Target, a bacterial translation initiation factor: MVLQYERSGRGGKEVTILKGQWLESQEMRYREALLKEMKKALGTGGACEERTVVLQGDRRETAKAWLIKQGFTTN

Starting antibody Fv, numbered sequentially along each chain: VH: QVQLVQSGAEVKKPGASVKVSCKASGYTVTNLLINWVRQAPGQGLEWIGWINPKNGVTKYNEKFKGRVTMTRDTSISTAYMELSRLRSDDTAVYYCATGGPKSDYGMAYWGQGTLVTVSS VL: DIQMTQSPSSLSASVGDRVTITCKASQNIIEELAWFQQKPGKAPKALIYSTTKLLSGVPSRFSGSGSGTDFTLTISSLQPEDFATYYCQQTVSSPYTFGQGTKLEIK

This is the structural model for those sequences.
Amino acid sequence: MVLQYERSGRGGKEVTILKGQWLESQEMRYREALLKEMKKALGTGGACEERTVVLQGDRRETAKAWLIKQGFTTN
Amino acid sequence: QVQLVQSGAEVKKPGASVKVSCKASGYTVTNLLINWVRQAPGQGLEWIGWINPKNGVTKYNEKFKGRVTMTRDTSISTAYMELSRLRSDDTAVYYCATGGPKSDYGMAYWGQGTLVTVSS
Amino acid sequence: DIQMTQSPSSLSASVGDRVTITCKASQNIIEELAWFQQKPGKAPKALIYSTTKLLSGVPSRFSGSGSGTDFTLTISSLQPEDFATYYCQQTVSSPYTFGQGTKLEIK
């Protein structure tokens, strides 16, 4: 999993983008299920965009920790 | 630990097609993202594409679009890469590679390579 | 496409030397850069992913650094078995392009 912080180009809102080859190769329902689990685990909002998962705020550290517990590799 | 074993060397004429196999062991192939990379003699590495064997989703380097097809047979834990309308500059060693399950780094484990020679 | 340019194309060094190889991306690739070692007649061996993360079994004399567009592979004390060609690869955007390679020769 690749996590990228982004602020510019979103009206000043901070987001954390989950992307990567393995995530891109999954079906949309997989990304939607992952988003649902992460929203619950991290207490944040988000959306699926263009074969990515987008979380509200700067969630890089907490999201990486959760993903590693699920058996993913991260940046 | 994933092991990838590829099919043997091939000699082809221009205009033919070649299909290279990559058999995975140590994991069920459906849990892996399989990349294909080639290397012409004395040259560098070139990414061709990947396949997700669970669902058949592929992504190809645009350079090969229209000539490459990646498939799989999950019953024998095997991925395939077929390259059509071969030319002499397709002569290369073709590798499959994977990062293992749930990995976005897709090239930690490599097959031994398959030499494809295209000559008239 | 993101172009990956390695420097130098080749170098000679002695056992025990500190060696650096650089890789420059034509666009920001965050930290999604991998390094590979390839010996003649063999498949590439992955050394590093995400700029700094060593693969299991890779000796600690190998390290990576950089971010954005400029990246470095360092071998802190060159060993005889490090004679090889080294490649970088960006892993952020398809096509996942490689650098042209750096051939490391032992003096």

The site on the target spans strand residues Met1 to Gln4 and Lys19, a helical stretch including Gln21, Trp22, Glu24 and Ser25, and the tail from Gln70 to Asn75. All structures and outcomes here come from computed predictions of the interface, not from measurement.

## Design 1

Light-chain Glu32, in CDR-L1, rests against target Val2. What does tyrosine in its place do?

Result: Predicted affinity falls sharply. The complex cannot be modelled with confidence, so poor accommodation of the ring is only a guess.

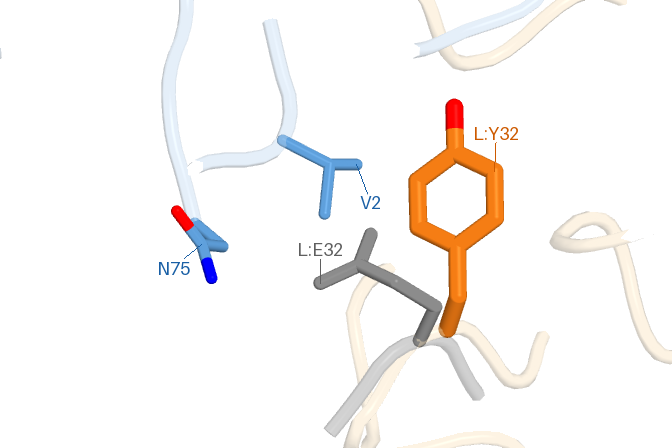
Tyrosine in place of light-chain Glu32 near target Val2 and Asn75, with the old side chain gray, the new one orange and the target blue. Each close-up shows one of several predicted models, with close polar atoms joined by dashes; the text counts only contacts that most of the models share.

## Design 2

Heavy-chain Asp104, in CDR-H3, hydrogen-bonds to the backbone of target Met1, Gln21 and Trp22. How does methionine fare here?

Result: It makes a poorer predicted binder. Methionine lies against target Met1 and Thr73, bonding to the latter through its own backbone, but probably cannot make up for the lost polar side chain.

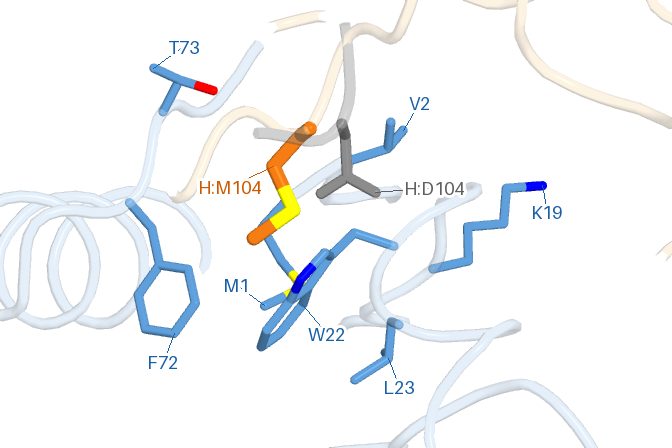
Methionine in place of heavy-chain Asp104, with target Met1, Trp22 and Thr73.

## Design 3

Light-chain Glu31, in CDR-L1, touches and hydrogen-bonds to target Asn75. What follows from phenylalanine in its place?

Result: The design is a much poorer predicted binder, and its placement is uncertain. A nonpolar ring may be ill suited to the target's polar tail.

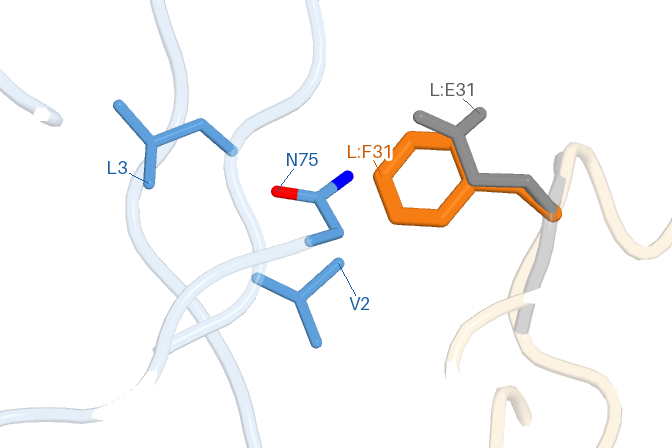
Phenylalanine in place of light-chain Glu31, overlaid on the earlier pose near target Val2, Leu3 and Asn75.

## Design 4

Light-chain Val92, in CDR-L3, only grazes target Lys19. What happens with tyrosine there?

Result: Predicted affinity rises, and this becomes the running best. Tyrosine hydrogen-bonds to target Gln4, and heavy-chain Trp50 gains contact with target Gln21. The longer, polar-tipped side chain seems to reach a partner that valine cannot.

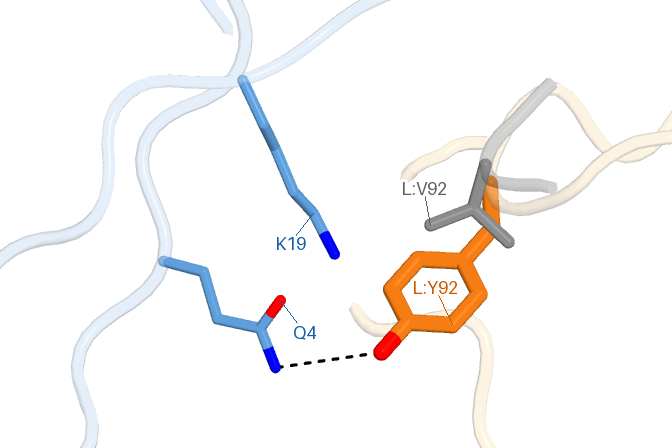
Tyrosine in place of light-chain Val92, with target Gln4 and Lys19.

## Design 5

Light-chain Lys53, in CDR-L2, lies against target Asn75. Does asparagine in its place matter?

Result: Predicted affinity is about level, and the running best stays. Asparagine only brushes target Thr74 and Asn75, suggesting that the lysine contact adds little.

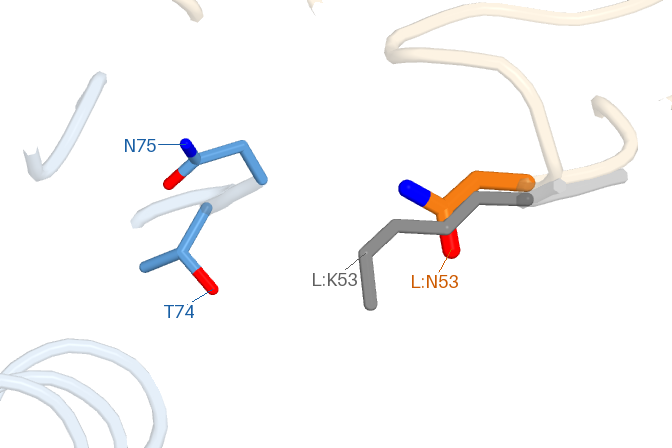
Asparagine in place of light-chain Lys53, with target Thr74 and Asn75.

## Design 6

Heavy-chain Asn31, in CDR-H1, skims target Trp22, while light-chain Glu31 bonds to target Asn75. What comes of aspartate in place of the first and tyrosine in place of the second?

Result: The pair gives a poorer predicted binder. Aspartate still skims Trp22, and tyrosine loses the Asn75 bond, though heavy-chain Trp50 gains one to target Gln21. The earlier phenylalanine casts suspicion on the ring, but neither mutation is tested alone.

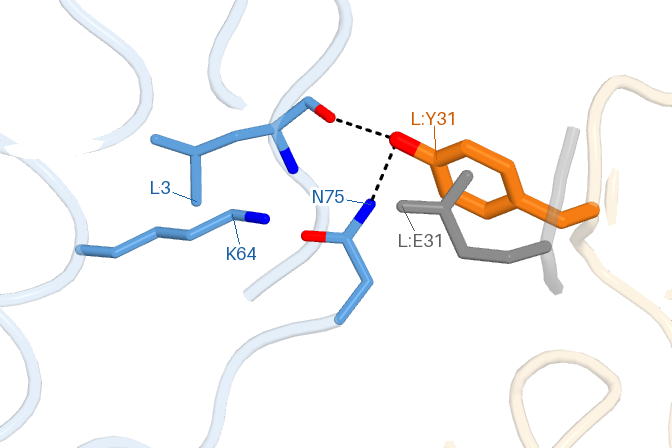
Tyrosine in place of light-chain Glu31, with target Leu3, Lys64 and Asn75.

## Design 7

What about tryptophan in place of light-chain Glu32, the neighbor of target Val2?

Result: Predicted affinity drops steeply, although tryptophan touches target Lys19 and Gly20 as well as Val2. These contacts do not explain the fall, but it echoes the tyrosine result.

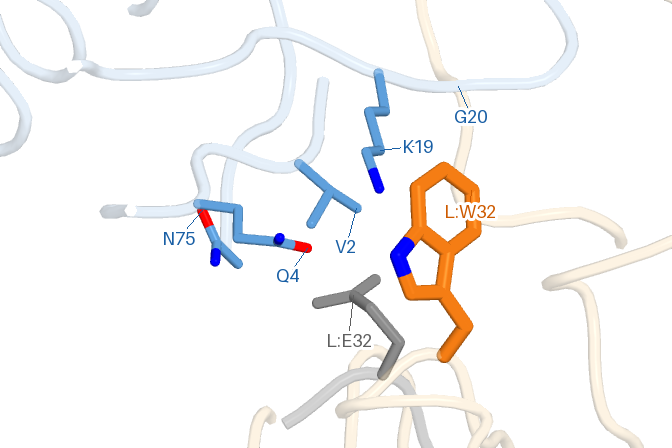
Tryptophan in place of light-chain Glu32, with target Val2, Lys19 and Gly20.

## Design 8

Heavy-chain Leu33, in CDR-H1, sits against target Gln21 and Trp22, and heavy-chain Asp104 bonds to their backbone and that of Met1. How do valine in place of Leu33 and asparagine in place of Asp104 fare together?

Result: This is a better predicted binder, and both mutations enter the running best. Valine keeps leucine's partners. Asparagine gives up the old bonds, touches target Met1, Val2 and Thr74, and bonds to Thr73 through both backbone and side chain. Heavy-chain Asn31 and Asn35 gain bonds to target Trp22 and Gln21, respectively. An amide, which donates as well as accepts hydrogen bonds, may suit this spot, though the credit cannot be divided.

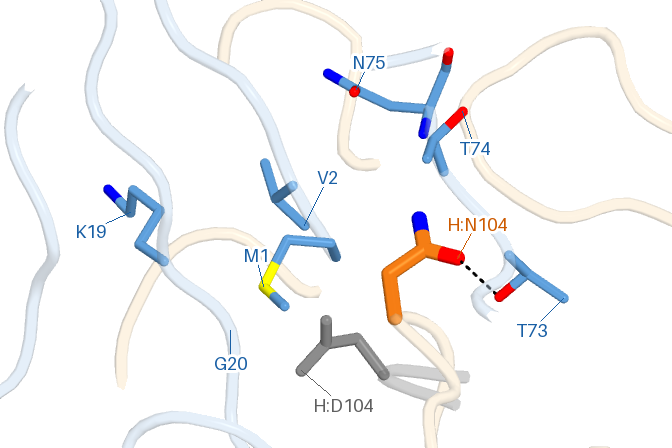
Asparagine in place of heavy-chain Asp104, with target Met1, Val2, Thr73 and Thr74.

## Design 9

Heavy-chain Val57, in CDR-H2, contacts target Ser25. What does lysine in its place bring?

Result: Predicted affinity hardly moves, so valine stays. Lysine keeps the contact and bonds to the backbone of target Glu24, but it approaches target Arg31, while heavy-chain Lys59 nears target Arg51. Repulsion may cancel the gain.

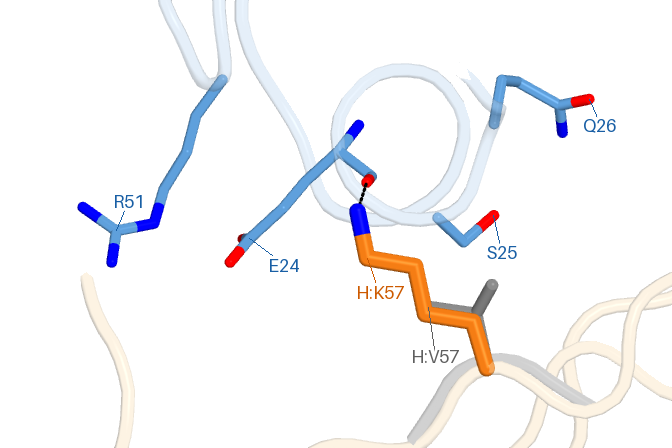
Lysine in place of heavy-chain Val57, with target Glu24, Ser25 and Arg51.

## Design 10

Heavy-chain Ser103, in CDR-H3, lightly touches target Met1, Trp22 and Thr73. What is the effect of threonine there?

Result: Predicted affinity falls. Threonine presses against Thr73, but heavy-chain Lys59 loses its salt bridge to target Glu24, and heavy-chain Asn31 its bond to Trp22. The added methyl may shift the antibody's seating.

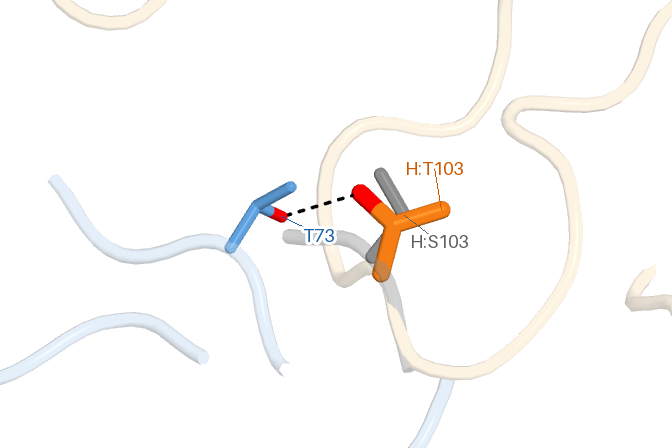
Threonine in place of heavy-chain Ser103, with target Thr73.

## Design 11

Heavy-chain Gly106, in CDR-H3, scarcely reaches target Gln21. How does isoleucine in its place perform?

Result: The design is a better predicted binder and becomes the running best. Isoleucine nestles against Gln21, probably filling space that glycine leaves empty, although a few contacts elsewhere lapse.

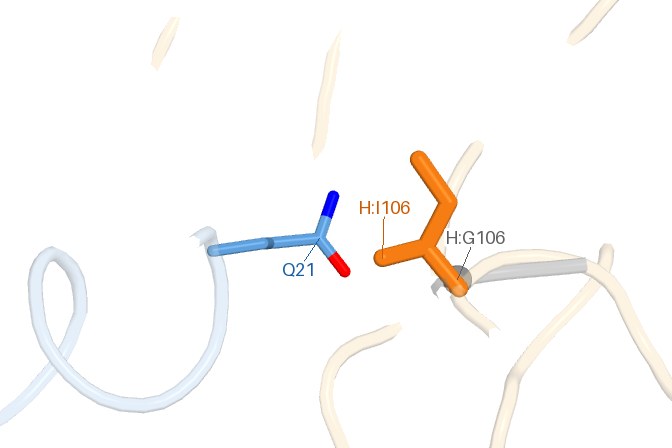
Isoleucine in place of heavy-chain Gly106, with target Gln21.

## Design 12

Heavy-chain Asn52, in CDR-H2, bonds to the backbone and side chain of target Ser25, and light-chain Glu31 bonds to target Asn75. What if serine takes the place of each?

Result: Predicted affinity is essentially unchanged, and neither mutation is kept. Both serines make only faint contact, but light-chain Glu32 picks up a bond to Asn75, perhaps compensating. Neither original side chain appears indispensable.

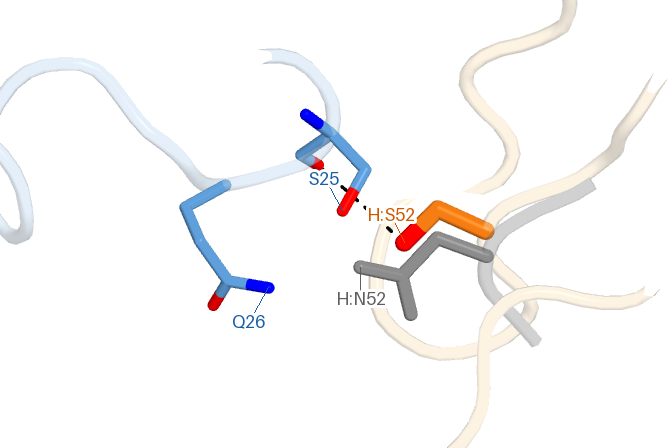
Serine in place of heavy-chain Asn52, with target Ser25 and Gln26.

## Design 13

Aspartate in place of light-chain Glu32 keeps the charge on a shorter side chain. What does that do at a position touching target Val2?

Result: It yields a far poorer predicted binder. Aspartate forms a salt bridge with target Lys19 but leaves Val2, and heavy-chain Asn104 loses a bond to target Thr73. With both rings also disfavored, the position seems to need glutamate's length and slim shape, and not charge alone.

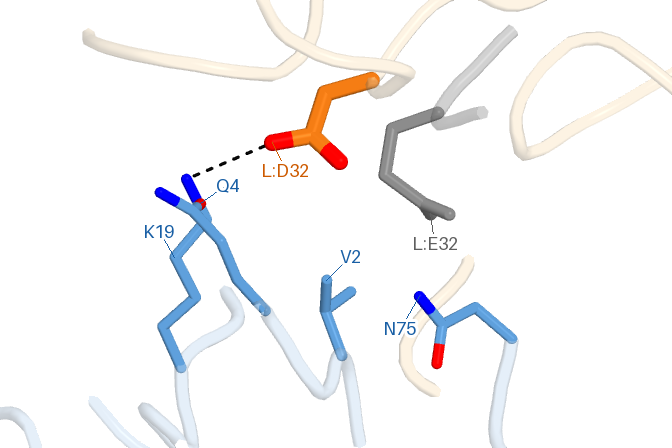
Aspartate in place of light-chain Glu32, with target Val2 and Lys19.

## Design 14

Heavy-chain Ile106 lies against target Gln21, and light-chain Tyr92 touches and bonds to target Gln4. What happens with glycine in place of Ile106 and serine in place of Tyr92?

Result: Predicted affinity declines. Glycine hardly meets Gln21, and serine trades Gln4 for bonds to target Lys19. This fits the earlier gains from larger side chains at both positions, though each mutation's share is unknown.

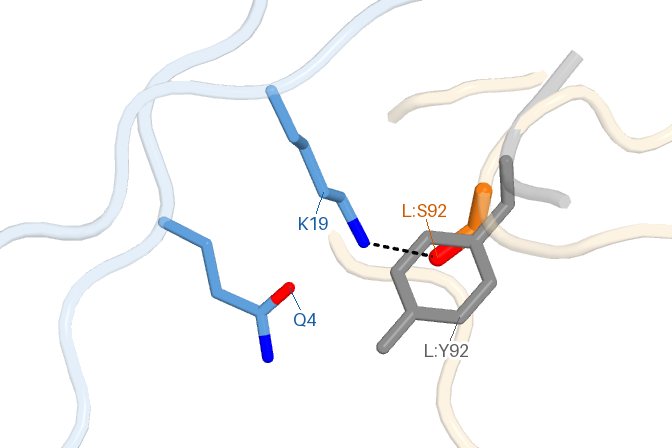
Serine in place of light-chain Tyr92, with target Gln4 and Lys19.

## Design 15

Light-chain Ser50, in CDR-L2, touches target Asn75. How does arginine in its place turn out?

Result: This is a poorer predicted binder. Arginine contacts Asn75 and bonds to the backbone of target Thr74, but heavy-chain Asn104 loses its Thr74 contact and a bond to target Thr73, and light-chain Glu31 loses its Asn75 bond. The long side chain may displace its neighbors from the tail.

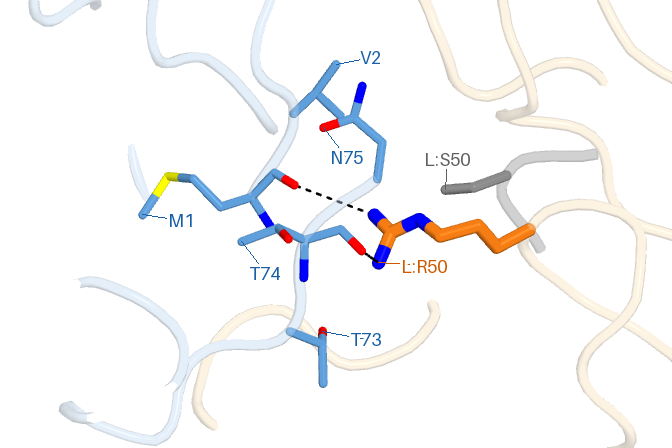
Arginine in place of light-chain Ser50, with target Thr73, Thr74 and Asn75.

## Design 16

Heavy-chain Val33 contacts target Gln21 and Trp22. Heavy-chain Lys102, in CDR-H3, lies along target Trp22, Gly71 and Phe72 and bonds to the backbone of Gln70 and Thr73. What follows from leucine in place of Val33 and aspartate in place of Lys102?

Result: Predicted affinity plunges. Leucine keeps valine's partners and adds target Ser25, whereas aspartate retains only a glancing touch on Thr73. Losing lysine's long chain and amine is the likelier cause, though it is not isolated.

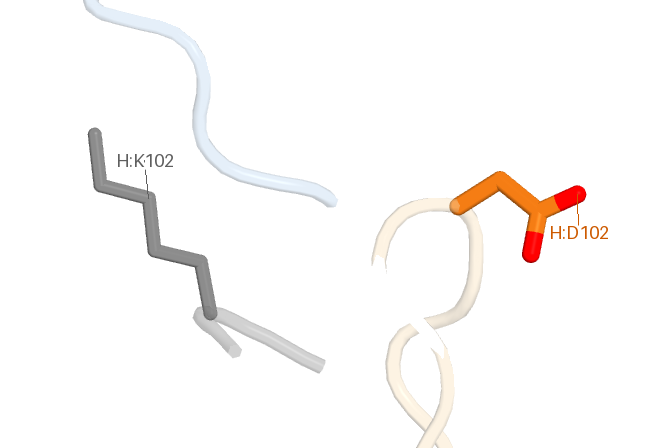
Aspartate in place of heavy-chain Lys102, with the earlier binder overlaid on the new pose and no target residue near enough to draw.

## What the target wants

The best overall is design 11, a far better predicted binder than the start, with a confidently modelled interface. It carries heavy-chain Val33, Asn104 and Ile106 and light-chain Tyr92.

Its sequence: VH: QVQLVQSGAEVKKPGASVKVSCKASGYTVTNLVINWVRQAPGQGLEWIGWINPKNGVTKYNEKFKGRVTMTRDTSISTAYMELSRLRSDDTAVYYCATGGPKSNYIMAYWGQGTLVTVSS VL: DIQMTQSPSSLSASVGDRVTITCKASQNIIEELAWFQQKPGKAPKALIYSTTKLLSGVPSRFSGSGSGTDFTLTISSLQPEDFATYYCQQTYSSPYTFGQGTKLEIK

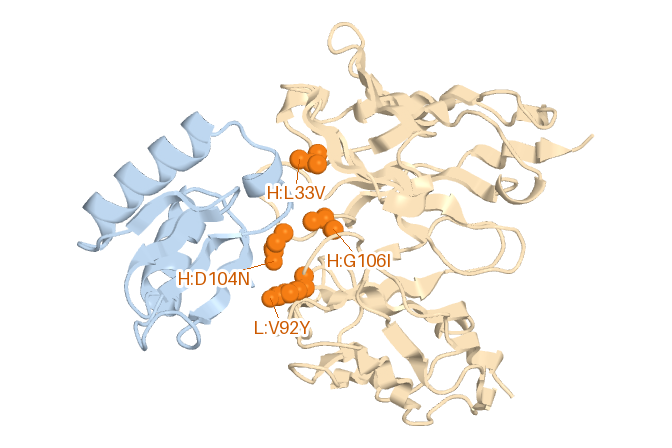
The final complex, with the target pale blue, the binder pale orange and side chains that differ from the start as orange spheres.

The predictions favor an interface centered on CDR-H3. There, heavy-chain Lys102 stretches along target Trp22 and the tail, small Ser103 and polar Asn104 bond to target Thr73, and hydrophobic Ile106 covers target Gln21 along with heavy-chain Val33. On the target's first strand, they favor light-chain Glu32 against Val2 and the long, polar-tipped light-chain Tyr92 against Gln4. Heavy-chain positions 52 and 57 and light-chain position 53 appear more tolerant.

They disfavor rings at light-chain 31 and 32, aspartate at light-chain 32, arginine at light-chain 50, threonine at heavy-chain 103, methionine at heavy-chain 104 and probably aspartate at heavy-chain 102. A new bond or contact is not enough to raise predicted affinity, especially when it disturbs those already in place.